Client: One methionine on a helix of my target is touched by both chains of my antibody Fv at once. The target is alpha-ribazole phosphatase from Ohtaekwangia.

Its sequence is: MEIYVIRHTTPDVAKGVCYGHSDIPVTHAFEEEVRSILSKIPQHIQIIYTSPLERCARLAAAIAAQSNVHIITDDRLKELNFGDWEMQRWDTIEQTALMRWMDNYEEECCPNGESYLQLVSRVKNFLEAIATSDHQTIAVVTHGGVIKSMKALIDKISLKDAMAYQSAYGEIIRFQV

My starting Fv is: VH: QVQLVQSGAEVKKPGSSVKVSCKASGGTLSNSLISWVRQAPGQGLEWMGWIIPNSGVTNYAQKFQGRVIITADESSNTAYMELNSLKSEDTAVYYCAKRGLFDFDDNEPVPSFENIIWGQGTMVTVSS VL: DIVLTQTPLSLPVSLGDQASISCRSSQSLLYGFGNDYLHWYLQKPGQSPKLLIYKASNRASGVPDRFSGSGSGTDFTLKISRVEAEDLGVYFCSQSRGLRSITFGAGTKLELK

Backbone model:
Amino acid sequence: MEIYVIRHTTPDVAKGVCYGHSDIPVTHAFEEEVRSILSKIPQHIQIIYTSPLERCARLAAAIAAQSNVHIITDDRLKELNFGDWEMQRWDTIEQTALMRWMDNYEEECCPNGESYLQLVSRVKNFLEAIATSDHQTIAVVTHGGVIKSMKALIDKISLKDAMAYQSAYGEIIRFQV
Amino acid sequence: QVQLVQSGAEVKKPGSSVKVSCKASGGTLSNSLISWVRQAPGQGLEWMGWIIPNSGVTNYAQKFQGRVIITADESSNTAYMELNSLKSEDTAVYYCAKRGLFDFDDNEPVPSFENIIWGQGTMVTVSS
Amino acid sequence: DIVLTQTPLSLPVSLGDQASISCRSSQSLLYGFGNDYLHWYLQKPGQSPKLLIYKASNRASGVPDRFSGSGSGTDFTLKISRVEAEDLGVYFCSQSRGLRSITFGAGTKLELK
Repeated sequence: MEIYVIRHTTPDVAKGVCYGHSDIPVTHAFEEEVRSILSKIPQHIQIIYTSPLERCARLAAAIAAQSNVHIITDDRLKELNFGDWEMQRWDTIEQTALMRWMDNYEEECCPNGESYLQLVSRVKNFLEAIATSDHQTIAVVTHGGVIKSMKALIDKISLKDAMAYQSAYGEIIRFQV
Repeated sequence: QVQLVQSGAEVKKPGSSVKVSCKASGGTLSNSLISWVRQAPGQGLEWMGWIIPNSGVTNYAQKFQGRVIITADESSNTAYMELNSLKSEDTAVYYCAKRGLFDFDDNEPVPSFENIIWGQGTMVTVSS
Repeated sequence: DIVLTQTPLSLPVSLGDQASISCRSSQSLLYGFGNDYLHWYLQKPGQSPKLLIYKASNRASGVPDRFSGSGSGTDFTLKISRVEAEDLGVYFCSQSRGLRSITFGAGTKLELK
């Protein structure tokens, strides 16, 4: 099975603002970014899975229209839930809590949010669910943290090593599973 | 441009204490980490501890635990380092250094180092 | 505590030479989201330290491109492609992994032959 994972387009949010589950709109450059992504999408995609968040769902709709394939929305593909930190500037978050989380973000939850192990767990569950599919080539439109989780799970590397991977907005990553 | 201006040189007797000040001008101590580092004559750099002024959280090097007190006053934009029970081996230049707490890289907090600023240093001489 | 070992401790050069300084850490300096928290400073006589390289390989603002940092994990290198007179002084590596303790290497004196 081939999995083409696409990171959403540039979100319309100020630099230094924390967001994950927050539904951030796309920028005015969305159509230009989409055209670039569409020129790189493989012709043989059979189905699209997408995060429900607008920055992913709008991109997925554009890919589906070009490829004439169905979209399945899946909540397991959402970015990390930063909980109470959502929509705050990182430099205004209480520093002791932020430092504790930075030391152990795998197990420490953001207040009323998720840890990265919880994110990896729901991404693992998603990958297990699609492994029983008859489709040979699928697309997944999602977020940076989910891509890092997929790298850890599929490439069988530690989550800590996977966190070093930096994807660009609109980047397409191919996995062979 | 932000500068760190430290208090003047001091001569102290063994067993006494010294309190060195570090004032930010042209900027603020907010959202920063303030370190204190000393250098004995002809020697390398030795970290003493740091403070996060916003929260008052401190961390001291094991060697100085129990003798050093680092404080900050955001209203005066000044950090302080007090070293107690002075000995002749405490003769050194004492520096404060400021850096930001976090930069941001693709919606991830990253400890900031790009714009670290050092004070001019304060000579403290401990002699009988 | 994380110990940093610099080599050499003294590096005599002629102007225009290449120079290379090593820093080895007792523990991996990888932290957070894929960064190595190893930094390089230059201290000229009678002056405060000046940041040259942060997070292993990033040049600080205003630092000439003849300075480069490399390495990861436990082994790091500072290189000067062509030494100039203004580069003379003592070079320190420093670590700040995990926003806990900060430590310095013993220093490397870059001096004329």

Consultant: Every structure and binding outcome here is a computed prediction, not a measurement. Numbering is sequential along each chain. Antibody residues are marked heavy or light, and the rest, like that methionine, Met102, belong to the target.

Client: Light Leu30, in CDR-L1, only grazes Asp161. What does light Leu30Asp do?

Consultant: It is expected to hurt. The variant has no reliable pose, so its contacts are unknown. A carboxylate next to Asp161 could be repelled, or the loop may miss the leucine's support.

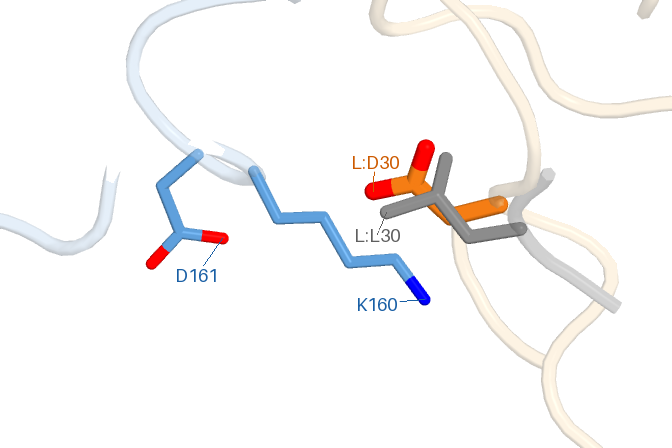
Light Leu30Asp near Lys160 and Asp161, with the old side chain gray, the new one orange and target residues blue. In every panel, a dashed line is a polar contact in that particular model; the text follows the consensus of the predictions, so the two can differ.

Client: Light Arg100, in CDR-L3, forms a salt bridge with Asp103. How about light Arg100Gln?

Consultant: That mutation is predicted to destabilize the complex, and the antibody's placement becomes uncertain. Glutamine can donate hydrogen bonds but has no charge, so losing the pairing with Asp103 is the likely cost.

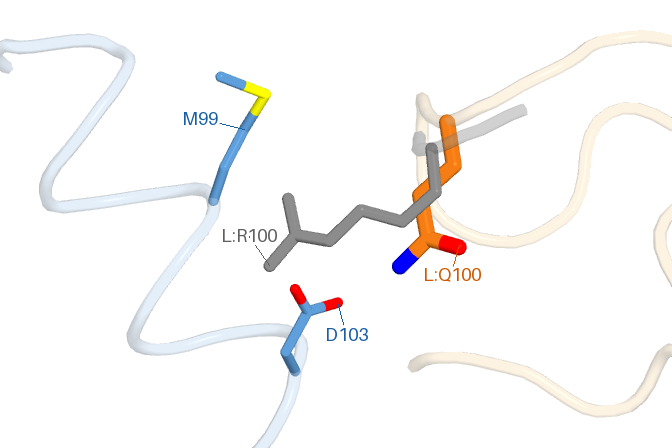
Light Arg100Gln beside target Met99 and Asp103.

Client: Back at light Leu30, on the fringe of Asp161, what about light Leu30Pro?

Consultant: Proline is also expected to hurt, again without a dependable pose. Since it is uncharged, repulsion cannot explain both replacements. Perhaps leucine helps shape CDR-L1 for its neighbors, which make much closer contact. The starting design remains the parent sequence.

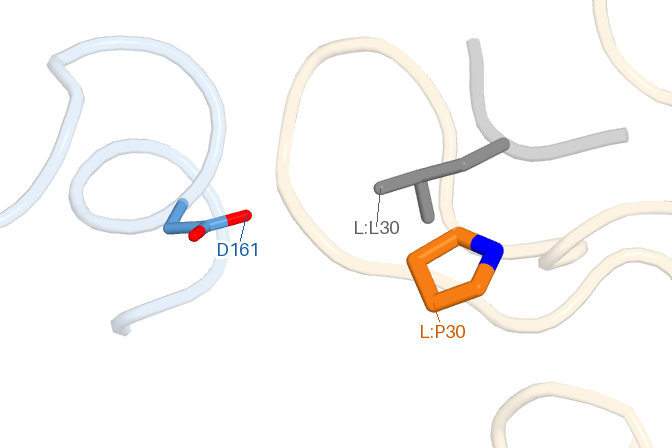
Light Leu30Pro beside target Asp161.

Client: In CDR-H3, heavy Phe104 rests against Gly16, Trp90 and Asp91. What happens with heavy Phe104Leu?

Consultant: It is predicted to stabilize the complex, and this variant becomes the parent sequence. The leucine's backbone hydrogen-bonds to that of Gly16. Heavy Phe102 leaves Met102 and takes over the contacts with Trp90 and Asp91, while heavy Asp105 gains a salt bridge to Lys15. The smaller side chain probably lets the loop settle differently, so the benefit may lie mostly with its neighbors.

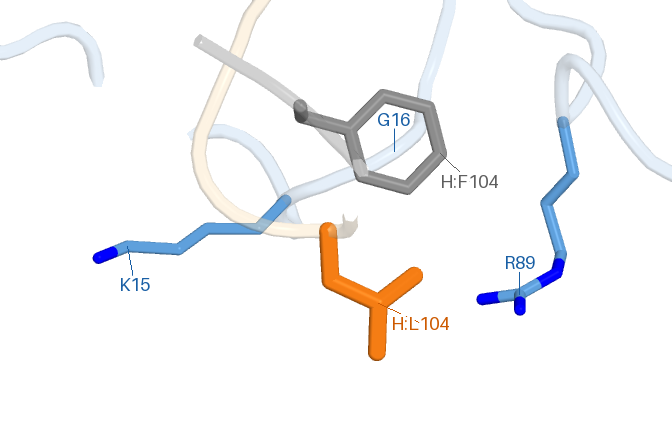
Heavy Phe104Leu near target Lys15, Gly16 and Arg89, with the earlier antibody overlaid on the new pose.

Client: In that parent sequence, heavy Leu101 of the same loop leans on Asp91. And heavy Leu101Tyr?

Consultant: Predicted stability is about the same, so the leucine stays. The tyrosine touches Gly16 and Asp91 and hydrogen-bonds to the Gly16 backbone. The pose shifts, bringing heavy Asn31 to Thr92 and heavy Asp103 to Lys15, but heavy Phe102 loses Trp90, Asp91 and Leu98. The gains and losses appear to cancel.

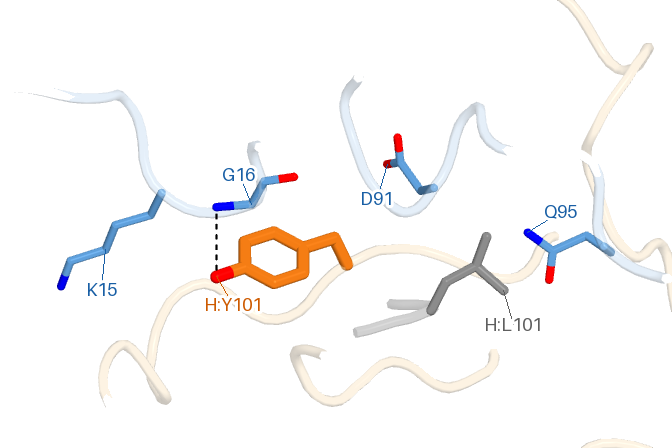
Heavy Leu101Tyr among target Lys15, Gly16, Asp91 and Gln95.

Client: Light Gly34, in CDR-L1, just brushes Met163 and Ala164. How does light Gly34Pro fare?

Consultant: The complex is predicted to be destabilized. Proline does sit more snugly against both residues, but light Phe33 loses a backbone hydrogen bond to Gln166. Glycine allows backbone angles that proline cannot adopt, and this loop may need them.

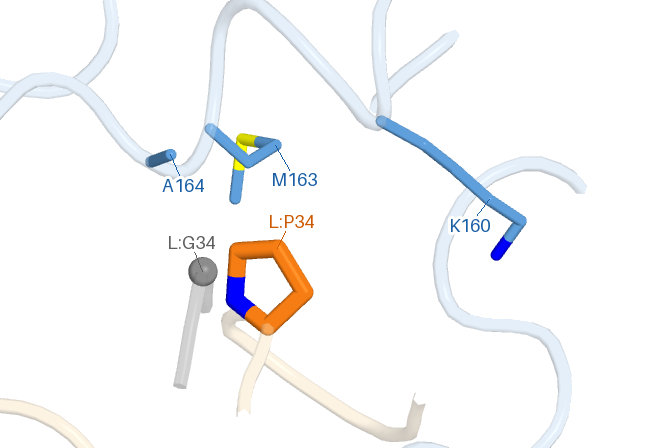
Light Gly34Pro near target Lys160, Met163 and Ala164.

Client: Heavy Pro111, in CDR-H3, hardly reaches Met102. What about heavy Pro111Ile?

Consultant: It is expected to make little difference and is not kept. Isoleucine still only skims Met102. Heavy Phe102 picks up Met99 and heavy Leu104 packs against Gly16, while heavy Pro109 loses Leu98 and light Phe33 loses Tyr105. That looks like an even trade.

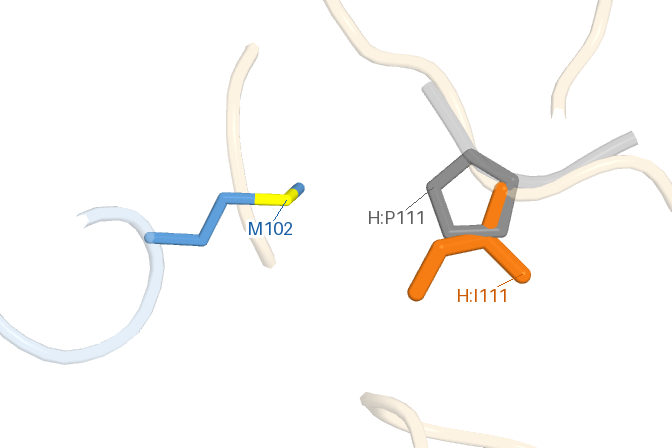
Heavy Pro111Ile beside target Met102.

Client: Light Phe33, in CDR-L1, nestles against Trp101, Tyr105 and Met163, with its backbone bonded to Gln166. What does light Phe33Ile do?

Consultant: It is expected to hurt badly, and no trustworthy pose emerges. Isoleucine is hydrophobic too, but it is shorter and branches near the backbone. It probably cannot stand in for a flat ring among these aromatic and sulfur-containing side chains.

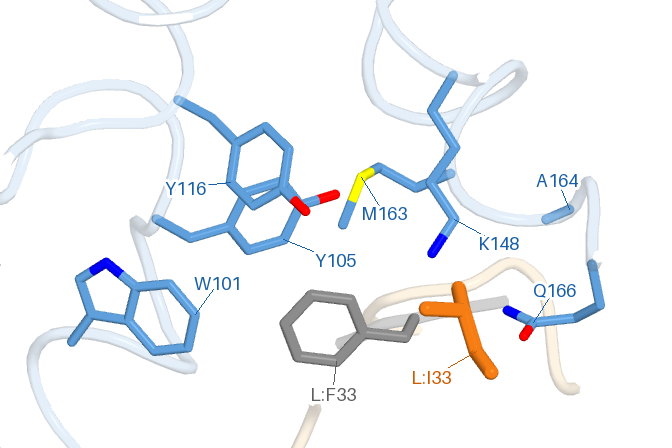
Light Phe33Ile with target residues including Trp101, Tyr105, Tyr116, Met163 and Gln166.

Client: Returning to heavy Pro111 and its faint contact with Met102, how about heavy Pro111Tyr?

Consultant: This one is expected to help, and it joins heavy Phe104Leu in the parent sequence. Tyrosine makes full contact with Met102, although light Leu99 lets go of Met99. Methionine pairs well with aromatic rings, and this ring seems to span a gap that neither proline nor isoleucine closes.

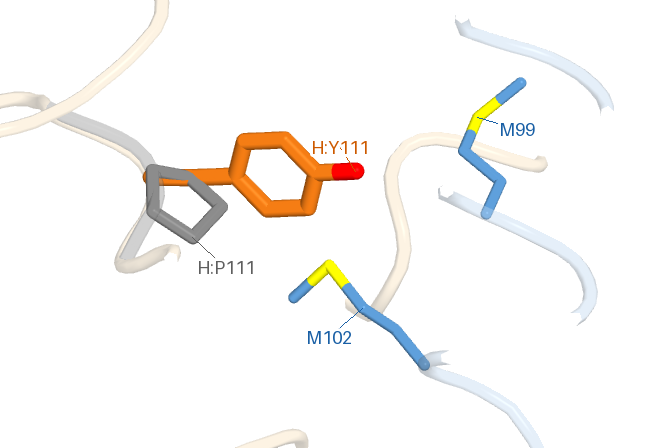
Heavy Pro111Tyr beside target Met99 and Met102.

Client: Light Gly34 still lies at the edge of Met163 and Ala164. What of light Gly34Asn?

Consultant: The prediction is that it destabilizes the complex. Asparagine rests against Ala164, but as with proline, closer contact brings no benefit. Two such different replacements suggest that the loop depends on glycine's small size or flexibility, so glycine stays.

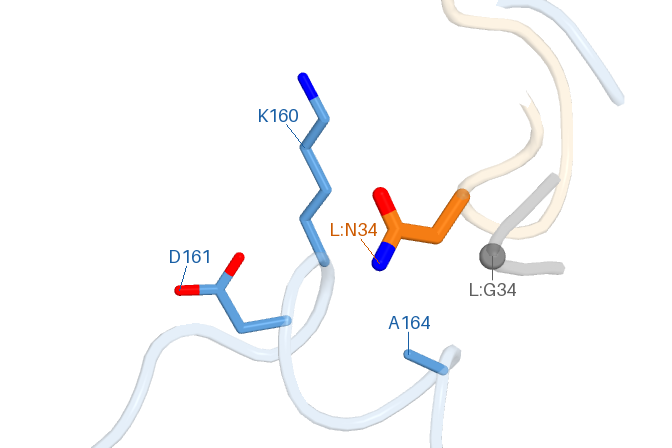
Light Gly34Asn near target Lys160, Asp161 and Ala164.

Client: Light Phe33 now contacts Trp101, Tyr105, Tyr116 and Met163. What happens with light Phe33Leu?

Consultant: It is predicted to destabilize the complex severely. Leucine keeps all those partners except Tyr105, and elsewhere heavy Asn31 loses Asp91. Those modest changes hardly account for so large a penalty. Taken with isoleucine, the result suggests that the ring's broad face matters more than hydrophobicity alone.

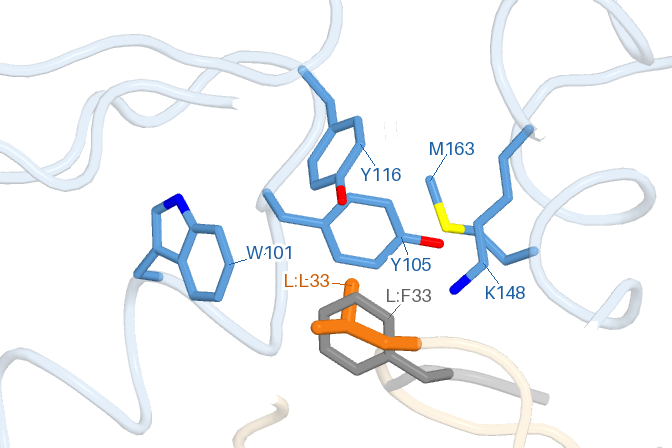
Light Phe33Leu among target Trp101, Tyr105, Tyr116, Lys148 and Met163.

Client: And from the same phenylalanine contacts, light Phe33Tyr?

Consultant: That is expected neither to help nor to hurt, so the parent sequence keeps phenylalanine. Tyrosine lies against Lys148 and Met163 and no longer packs against the target's aromatic residues. An aromatic ring therefore seems to be what this position needs, while no single aromatic partner, Tyr105 included, looks essential.

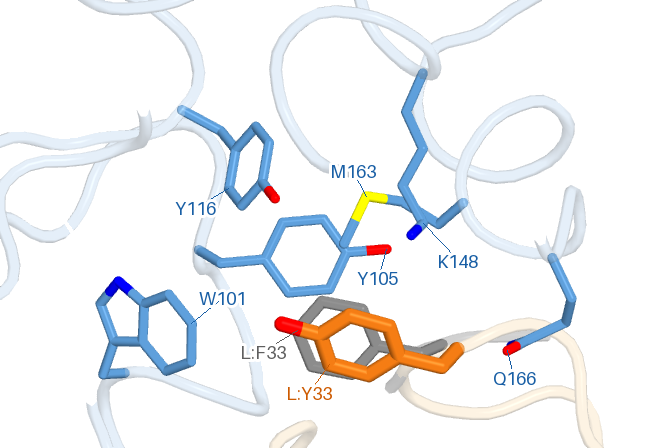
Light Phe33Tyr among target Trp101, Tyr105, Tyr116, Lys148, Met163 and Gln166.

Client: Heavy Phe102, in CDR-H3, spreads across Trp90, Asp91, Gln95 and Leu98. What about heavy Phe102Asn?

Consultant: The mutation is expected to hurt a great deal. Asparagine holds no lasting contact with the target. A short polar amide presumably cannot cover the nonpolar surface of Trp90 and Leu98 as the ring does.

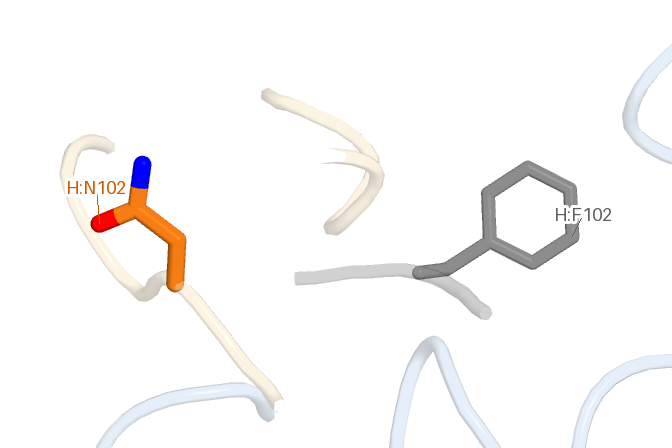
Heavy Phe102Asn, with the earlier antibody overlaid on the new pose and no target residue near enough to draw.

Client: Heavy Val110, also in CDR-H3, has no consistent contact with the target. How does heavy Val110His fare?

Consultant: Histidine is predicted to stabilize the complex, and it is carried into the parent sequence. It only grazes Gln166. Meanwhile heavy Phe102 loses Gln95, and light Arg97 comes close to Lys160, another positive charge. These contacts do not explain the gain, though an effect on loop shape is possible.

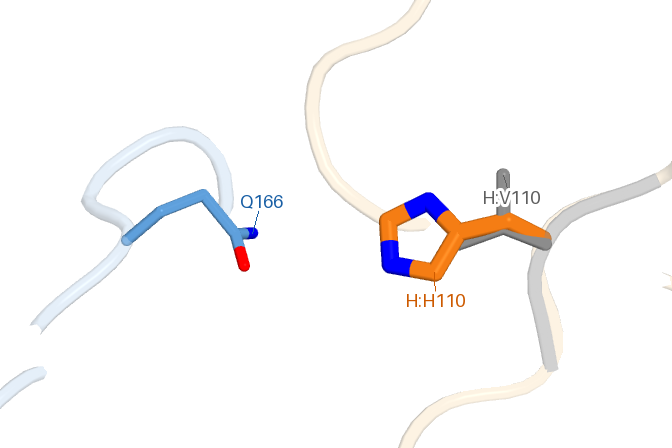
Heavy Val110His beside target Gln166.

Client: Heavy Asn54, in CDR-H2, makes glancing contact with Asp91. What does heavy Asn54Arg do?

Consultant: No real change in stability is predicted, and asparagine stays. Arginine merely brushes Asp91 and Thr92, forming no salt bridge. At the rim of the interface, this flexible charged side chain may remain mostly in water.

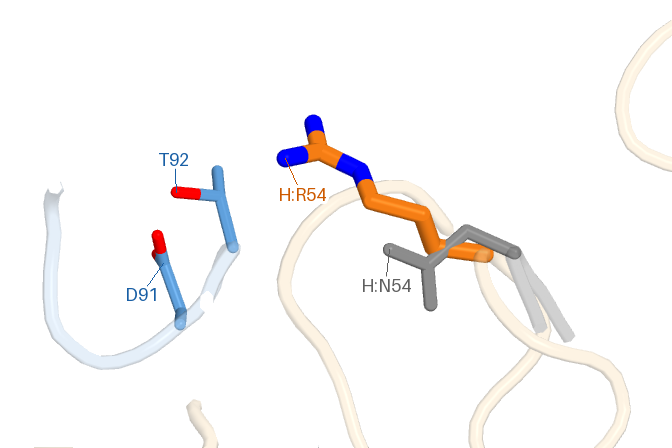
Heavy Asn54Arg near target Asp91 and Thr92.

Client: Light Tyr31, in CDR-L1, lies against Met102 and Asp103 and hydrogen-bonds to both the backbone and side chain of Asp103. What about light Tyr31Lys?

Consultant: It is predicted to destabilize the complex sharply. Lysine scarcely reaches Asp103, despite their opposite charges. Elsewhere heavy Leu101 replaces heavy Asn31 against Asp91, and light Arg97 moves away from Lys160. A flexible positive charge is apparently a poor substitute for tyrosine's combination of packing and hydrogen bonding.

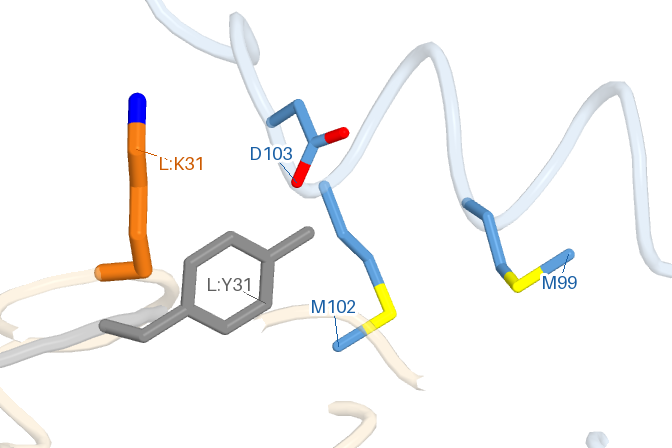
Light Tyr31Lys near target Met99, Met102 and Asp103.

Client: Which design is best overall?

Consultant: The one carrying heavy Phe104Leu/Val110His/Pro111Tyr, all in CDR-H3. Together these mutations are predicted to stabilize the complex greatly relative to the start, and the interface is modelled with confidence.

Its sequence is: VH: QVQLVQSGAEVKKPGSSVKVSCKASGGTLSNSLISWVRQAPGQGLEWMGWIIPNSGVTNYAQKFQGRVIITADESSNTAYMELNSLKSEDTAVYYCAKRGLFDLDDNEPHYSFENIIWGQGTMVTVSS VL: DIVLTQTPLSLPVSLGDQASISCRSSQSLLYGFGNDYLHWYLQKPGQSPKLLIYKASNRASGVPDRFSGSGSGTDFTLKISRVEAEDLGVYFCSQSRGLRSITFGAGTKLELK

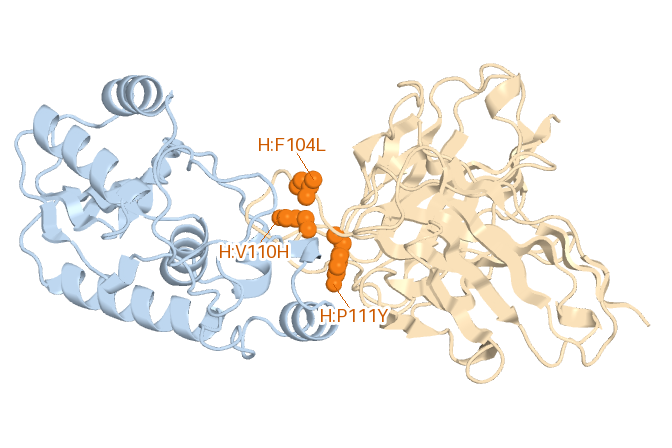
The whole final complex, with the target pale blue, the antibody pale orange and the side chains of heavy Phe104Leu/Val110His/Pro111Tyr as orange spheres.

Client: So what does this target want from a binder?

Consultant: The predictions chiefly favor aromatic rings on its helical, largely nonpolar surface. That means phenylalanine at heavy 102 over Trp90 and Leu98, tyrosine at heavy 111 on Met102, tyrosine at light 31 across Met102 and Asp103, and phenylalanine or tyrosine at light 33 against Met163. They also favor light Arg100 paired with Asp103. Heavy Glu108 pairs with Lys148 in both the starting and final designs, though no variant tests it.

Around those contacts, the predictions prefer leucine at heavy 104, histidine at heavy 110, leucine at light 30 and glycine at light 34, possibly for the way they shape the loops. They argue against swapping the key rings for aliphatic or small polar side chains or lysine, removing the charge at light 100, or crowding light 34. They also give no reason to add a charge merely because an opposite one lies nearby.